Researcher: A tryptophan on a beta strand marks this site on an Imm53 family immunity protein from Actinoplanes. The target sequence, possibly one domain of the protein, is: MVLPDRVADDYFDYLANWYAAQCDDDWEHEFGIRLQTLDNPGWNLQIDLVGTELEGQVLGMTRRDLEGGGWIVVAADGALFEVSCDPMSLRLAIHEFKQLVESD

The starting design, a minibinder of 84 residues, is: SRLDELLAEQRALLERAREILAGGGEGRSEAVRELGEEFARSDFDYRNLLPDLKRSEPSAAAEVDFAISRTSRVIREARRRAAQ

Structure prediction before any mutation:
Amino acid sequence: MVLPDRVADDYFDYLANWYAAQCDDDWEHEFGIRLQTLDNPGWNLQIDLVGTELEGQVLGMTRRDLEGGGWIVVAADGALFEVSCDPMSLRLAIHEFKQLVESD
Amino acid sequence: SRLDELLAEQRALLERAREILAGGGEGRSEAVRELGEEFARSDFDYRNLLPDLKRSEPSAAAEVDFAISRTSRVIREARRRAAQ
């Protein structure tokens, strides 16, 4: 049997590598990444920025409607990056974080 | 609409919390307490609307969740500063 290709592996790898880079035996004891489902339905991804190079980064809250009935909401307040999205847009949610990291 | 009112309420609460953080002086603890009570009422009203909003307007419900979360965090920081 051919194993299925890993869905979103580039974005999950990106997130995992970023998280690992923040771990210094101190930061990960108070801060981290949280991913949960919503009963909207959808996903919510929260990433702590305190103590990272992204601390202080601000994104005004934006809401976008996507083709096919999808949606995404993104914000950052200097301490927390937060994105929520419809069930099928998790890759886009991680992409938004990647864009924040790379625009710094 | 009721959603627009909730967003406006959260915006006002957030600005008030930021003013308390930026300022100092007498009455800060009382201002934070009053702000916390107003926030709790706004949050209670939202929670009553949330099931219908999540079904009919899921992105708008997420926007209100973001606003409430931001305001709650700033109020917590204002409380911490007021206790110093």
């Amino acid at each position: 049997m051919v194993l299925p290709d890993r869905v979103a592996d580039d974005y999950f790898d990106y997130l995992a590598n970023w998280y690992a880079a923040q771990c210094d035996d101190d930061w990960e004891h108070e801060f981290g990444i949280r991913l949960q489902t919503l009963d909207n339905p959808g996903w919510n991804l929260q990433i702590d920025l305190v103590g990272t190079e992204l601390e202080g980064q601000v994104l005004g809250m934006t809401r976008r409607d996507l083709e096919g009935g999808g949606w995404i909401v993104v914000a950052a307040d200097g301490a927390l990056f937060e994105v929520s999205c419809d069930p099928m847009s998790l890759r886009l949610a991680i992409h938004e974080f990647k864009q924040l990291v790379e625009s710094d | 609409s009721r959603l627009d009112e909730l967003l406006a309420e959260q915006r006002a609460l957030l600005e008030r919390a930021r003013e308390i953080l930026a300022g100092g002086g007498e009455g800060r603890s009382e201002a934070v307490r009053e702000l916390g009570e107003e926030f709790a009422r706004s949050d209670f009203d939202y929670r009553n609307l949330l099931p219908d909003l999540k079904r009919s307007e899921p992105s708008a419900a997420a926007e209100v969740d973001f606003a409430i979360s931001r305001t709650s965090r700033v109020i917590r920081e204002a409380r911490r500063r007021a206790a110093q």

How do the two meet?

Modeller: Every structure and outcome here is computed, and none is measured. The binder lays its third helix across the target's strands. Binder P58, S59 and A62 gather around that tryptophan, target W71, while binder F66 covers a patch around target M61 and V73. Binder K54, E63 and R73 form salt bridges with target D39, R63 and D77, respectively.

Researcher: What happens with K54R, in a binder loop, together with A61E in helix 3?

Modeller: The mutant comes out behind in the prediction, so the starting design stays. K54 rests against target D39 and N40, pairing with the aspartate, and A61 just grazes N40. With both mutated, the binder has no reliable placement. A new glutamate near acidic D39 may be unwelcome, or arginine may fit less well, but their effects cannot be separated.

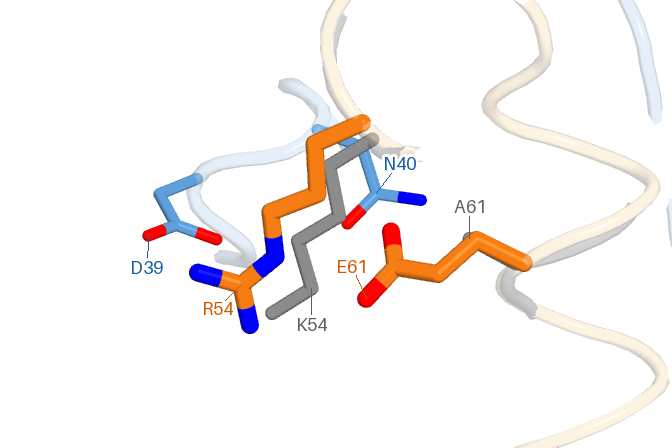
K54R and A61E laid onto the earlier pose, with old side chains gray, new ones orange, and target D39 and N40 blue. Here and below, any dashes link polar atoms that lie close in one sampled model; some don't hold up in repeat predictions, and the text doesn't count them.

Researcher: And S59G with D65E, both in helix 3?

Modeller: This pair is predicted to be beneficial, and the mutant becomes the best design so far. S59 lies against target R63 and W71, whereas glycine only brushes them and V73. D65 has no lasting contact, but the longer glutamate hydrogen-bonds to target N40, despite approaching the like charge of D39. Binder E63, A67 and R70 gain packing against target R63, M61 and A75, respectively, while P58 loses its contact with W71. The helix may be settling differently, though neither mutation can take the credit alone.

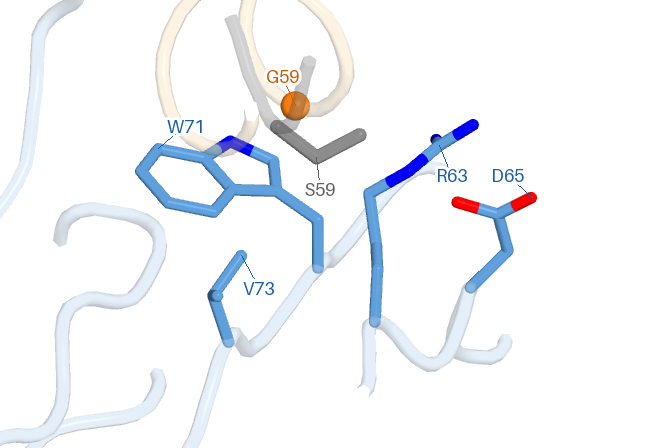
S59G beside target R63, D65, W71 and V73.

Researcher: On that background, what do P58W and A62Y do?

Modeller: They are predicted to diminish binding greatly, and both are dropped. Beforehand, the backbone of P58 hydrogen-bonds to target N40, and A62 sits against target W71. Afterwards, no dependable binding arrangement emerges. Two large aromatic rings probably overfill the space around the tryptophan, although either could be responsible.

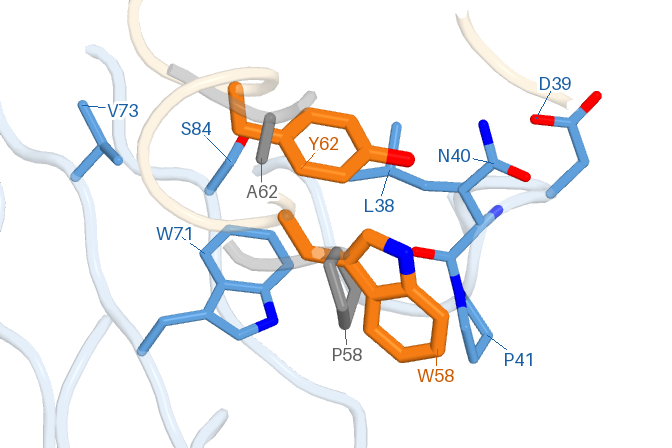
P58W and A62Y among target residues including D39, N40, W71 and V73.

Researcher: What about A62K alone?

Modeller: It is a far poorer predicted binder, so alanine stays. The small methyl group fits against target W71, whereas the lysine mutant cannot be placed with confidence. Plausibly, this spot offers too little room for a long side chain and too little water for its charge.

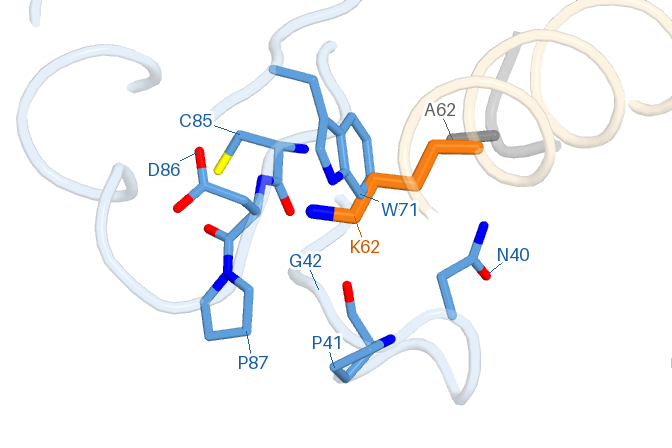
A62K laid onto the earlier pose, near target N40, P41, W71 and D86.

Researcher: How does the neighbouring mutation, E63R, fare?

Modeller: It is predicted to be strongly deleterious and is discarded. Binder E63 lies against target M61 and R63 and forms a salt bridge with the latter. With the charge reversed, the prediction finds no convincing complex. The likely reason is that an attractive pair becomes two arginines repelling each other.

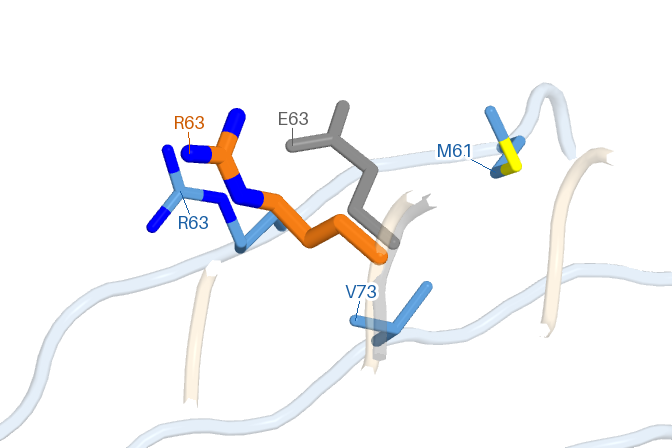
Binder E63R laid onto the earlier pose, with target M61, R63 and V73.

Researcher: What does F66M do, further along the helix?

Modeller: It is predicted to boost binding greatly, giving a new best design so far. Phenylalanine contacts target M61, V73, V74, A75, E82, V83 and S84. Methionine keeps these except V74 and A75, while binder P58 regains target W71 and binder E63 picks up target V73. A flexible hydrophobic chain may follow the sheet's surface better than a rigid ring, letting its neighbours settle. Touching more residues need not mean fitting better.

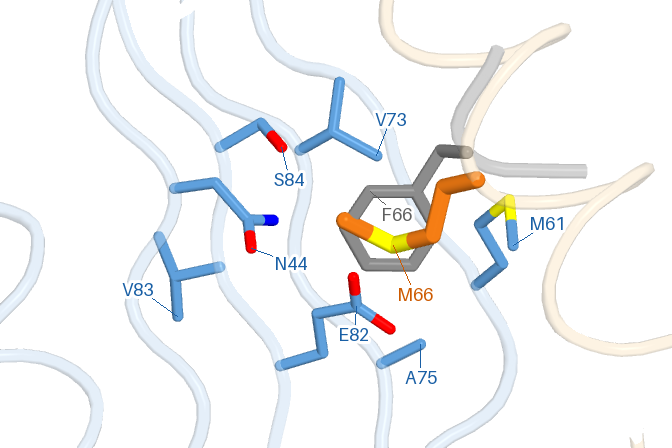
F66M with target residues including M61, V73, A75, E82, V83 and S84.

Researcher: With methionine in place, what about P58A?

Modeller: The mutant comes out ahead in the prediction and is now the best design so far. Like proline, alanine nestles against target N40 and W71 and makes the backbone hydrogen bond to N40. Elsewhere, binder K54 loses its salt bridge to target D39 and its packing against N40, and binder E65 loses its hydrogen bond to N40. The contacts do not explain the gain, but they suggest those lost interactions are dispensable here.

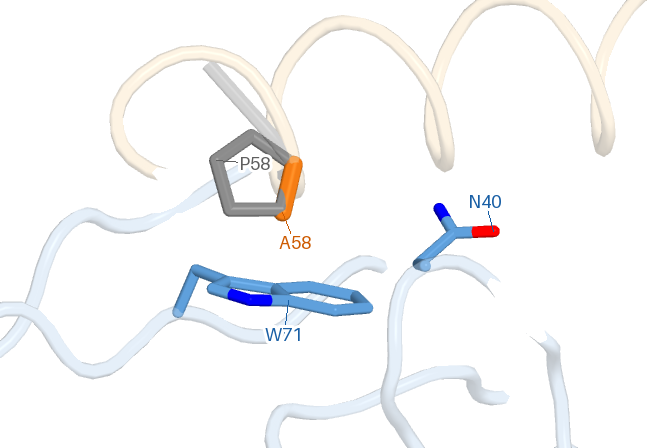
P58A beside target N40 and W71.

Researcher: What is the effect of G25E, in a binder loop?

Modeller: It is predicted to be neutral and is not kept. Neither glycine nor glutamate makes lasting contact with the target, so the added charge presumably has no partner there.

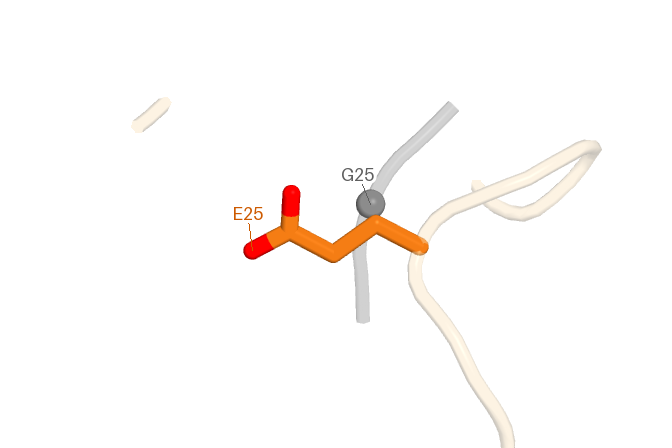
G25E, with no target residue near enough to draw.

Researcher: And G24D in that loop, combined with D43S in helix 2?

Modeller: The mutant comes out about level in the prediction, so neither mutation carries forward. One adds a carboxylate and the other removes one, but neither position engages the target before or after.

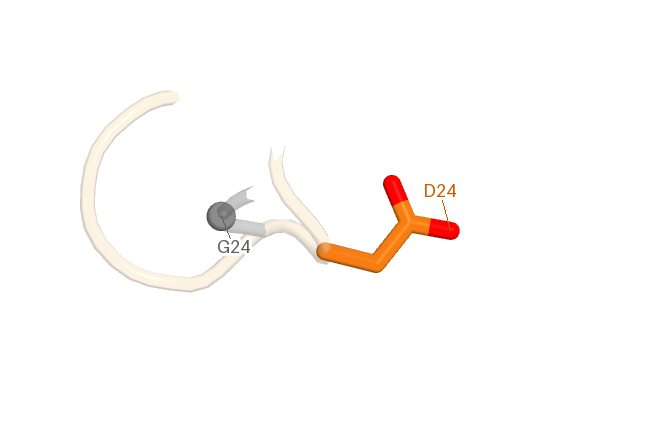
G24D, with the old binder laid onto the new pose and no target residue within drawing range.

Researcher: How about G23S, in helix 1?

Modeller: Predicted binding is essentially unchanged, and glycine stays. Serine adds a hydroxyl and restricts the backbone somewhat, but neither residue has a stable contact with the target.

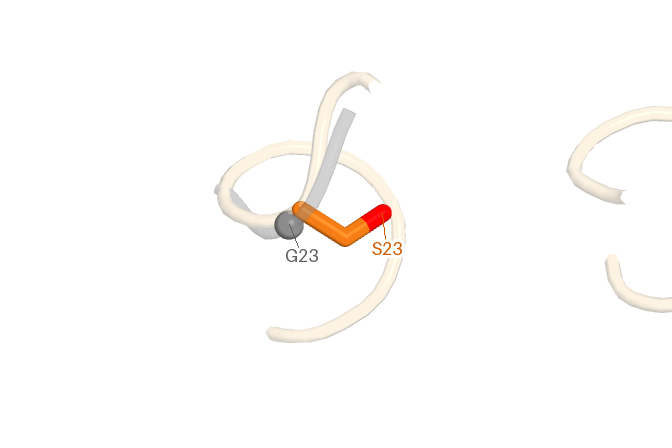
G23S, with no target residue close enough to show.

Researcher: And the loop mutation G27D?

Modeller: It is neither a better nor a poorer predicted binder, and is set aside. Aspartate, like glycine, finds no steady partner on the target. This stretch seems tolerant because it lies away from the interface.

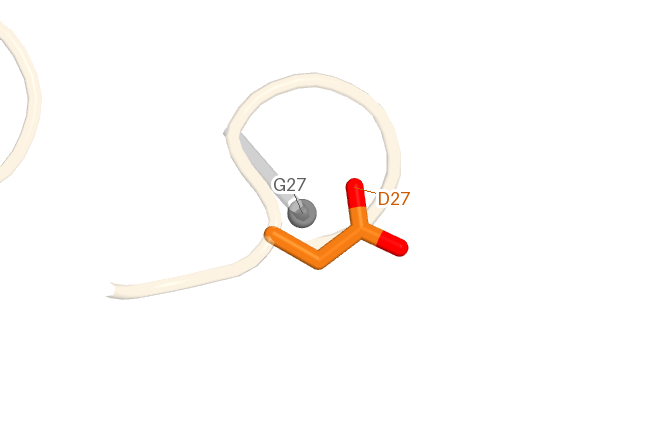
G27D, with the target too distant to appear.

Researcher: What comes of R11E in helix 1 with R70M in helix 3?

Modeller: Together they are predicted to be neutral, leaving the best design so far unchanged. Position 11 only skims target M61 with either charge. R70 leans on target A75, while methionine lightly touches A75 and M61. Binder R73 gains a salt bridge to target E82, and binder A67 loses its contact with M61. These shifts may offset each other, or each may matter little.

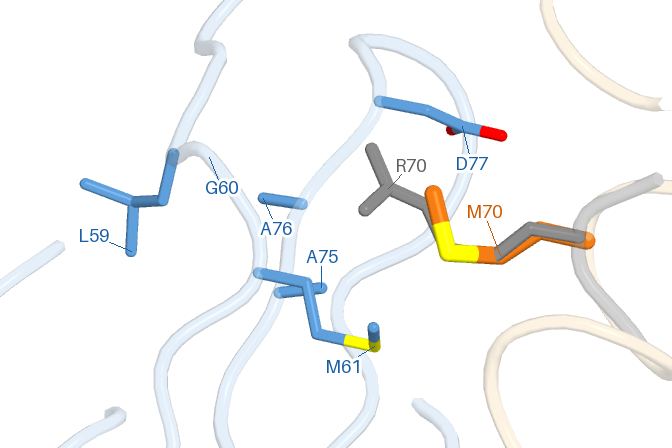
R70M near target residues including L59, M61, A75 and D77.

Researcher: What about R73Y, later in helix 3?

Modeller: That is predicted to be deleterious, so arginine is retained. Binder R73 forms a salt bridge with target D77 and lies against L80, whereas tyrosine holds no steady contact. Binder R70 takes over the pairing with D77, and binder A67 loses target M61. The substitute bridge apparently does not make up for what is lost.

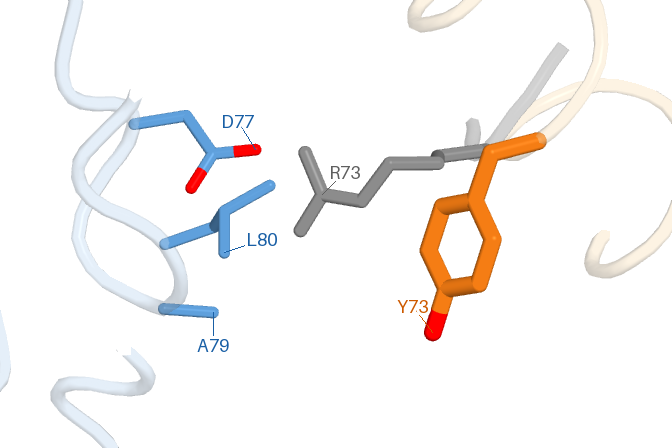
R73Y beside target D77, A79 and L80.

Researcher: And R73H at the same position?

Modeller: It also comes out behind in the prediction and is dropped. Histidine keeps neither the bridge to target D77 nor the packing against L80. It is shorter than arginine and mostly uncharged at neutral pH, so both replacements suggest that this position benefits from reach combined with positive charge.

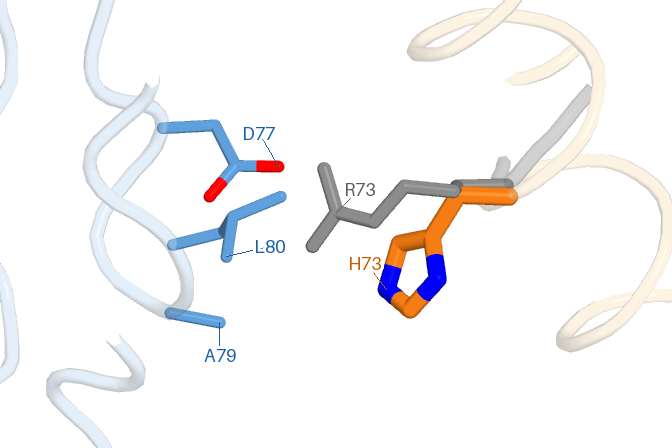
R73H beside target D77, A79 and L80.

Researcher: Returning to position 66, what does M66A do?

Modeller: It is predicted to diminish binding sharply, and methionine stays. In the best design so far, M66 spans target M61, V73, E82 and V83. With alanine, the binder has no trustworthy docked position. A methyl group probably leaves this patch unfilled, so methionine's advantage over phenylalanine is unlikely to be simply that smaller is better.

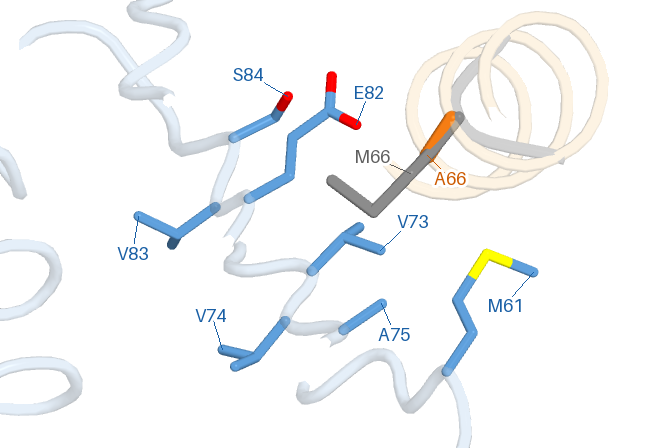
M66A laid onto the earlier pose, facing target residues including M61, V73, E82 and V83.

Researcher: What happens when A58V is combined with R73H?

Modeller: The mutant is a much poorer predicted binder, and neither mutation is kept. Valine still meets target W71 but loses alanine's packing and backbone hydrogen bond with N40. Histidine here touches target L80 but lacks the bridge to D77. Since R73H alone costs less, valine probably adds to the damage, perhaps because its branched side chain keeps the backbone from approaching N40.

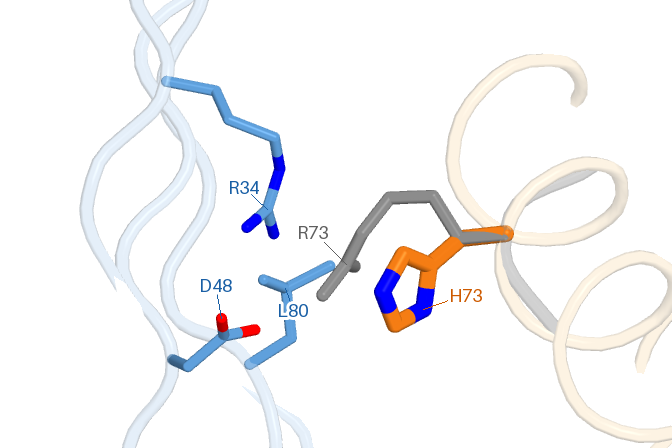
R73H, with the old binder laid onto the new pose, near target R34, D48 and L80.

Researcher: And A62V?

Modeller: It comes out roughly even in the prediction, so alanine remains. Valine keeps the contact with target W71 and adds L38 and N40. Binder A58 loses its packing and backbone hydrogen bond with N40, while binder K54 gains a backbone hydrogen bond to that residue, and binder E65 no longer sits close to target D39. A modestly larger hydrophobic group seems to be accommodated by trading contacts.

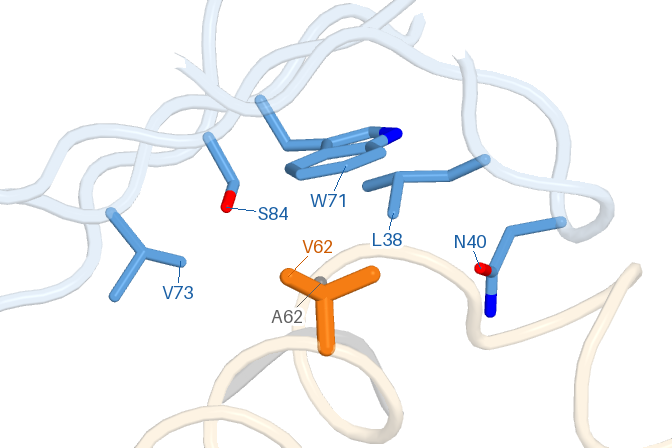
A62V among target L38, N40, W71, V73 and S84.

Researcher: Which design is best overall?

Modeller: The one carrying P58A, S59G, D65E and F66M. It is a far better predicted binder than the start, with a confidently modelled interface. Its sequence is: SRLDELLAEQRALLERAREILAGGGEGRSEAVRELGEEFARSDFDYRNLLPDLKRSEAGAAAEVEMAISRTSRVIREARRRAAQ

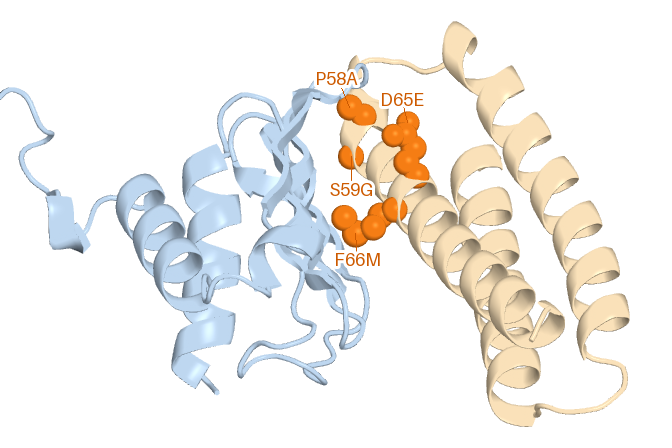
The whole final complex, with the target pale blue, the binder pale orange and side chains that differ from the start as orange spheres.

Researcher: So what does this target want from a binder?

Modeller: The predictions favor a helix lying across its strands, with methionine at binder position 66 covering target M61 and V73. Phenylalanine and alanine both do much less well there. Near target W71, they favor small residues: alanine at 58, with its backbone bonded to target N40, and alanine or valine at 62. Glycine at 59 and glutamate at 65 are supported only as a pair. Charges should complement the target, with glutamate at 63 facing target R63 and arginine at 73 reaching target D77. Binder A67 and R70 add packing that appears less critical, and the mutations around 23 to 27 make little difference.

The predictions argue against lysine at 62, reversing the charge at 63, and tyrosine or histidine at 73. On the weaker evidence of paired mutations, they also disfavor valine at 58, large aromatics at 58 and 62 together, and K54R combined with A61E.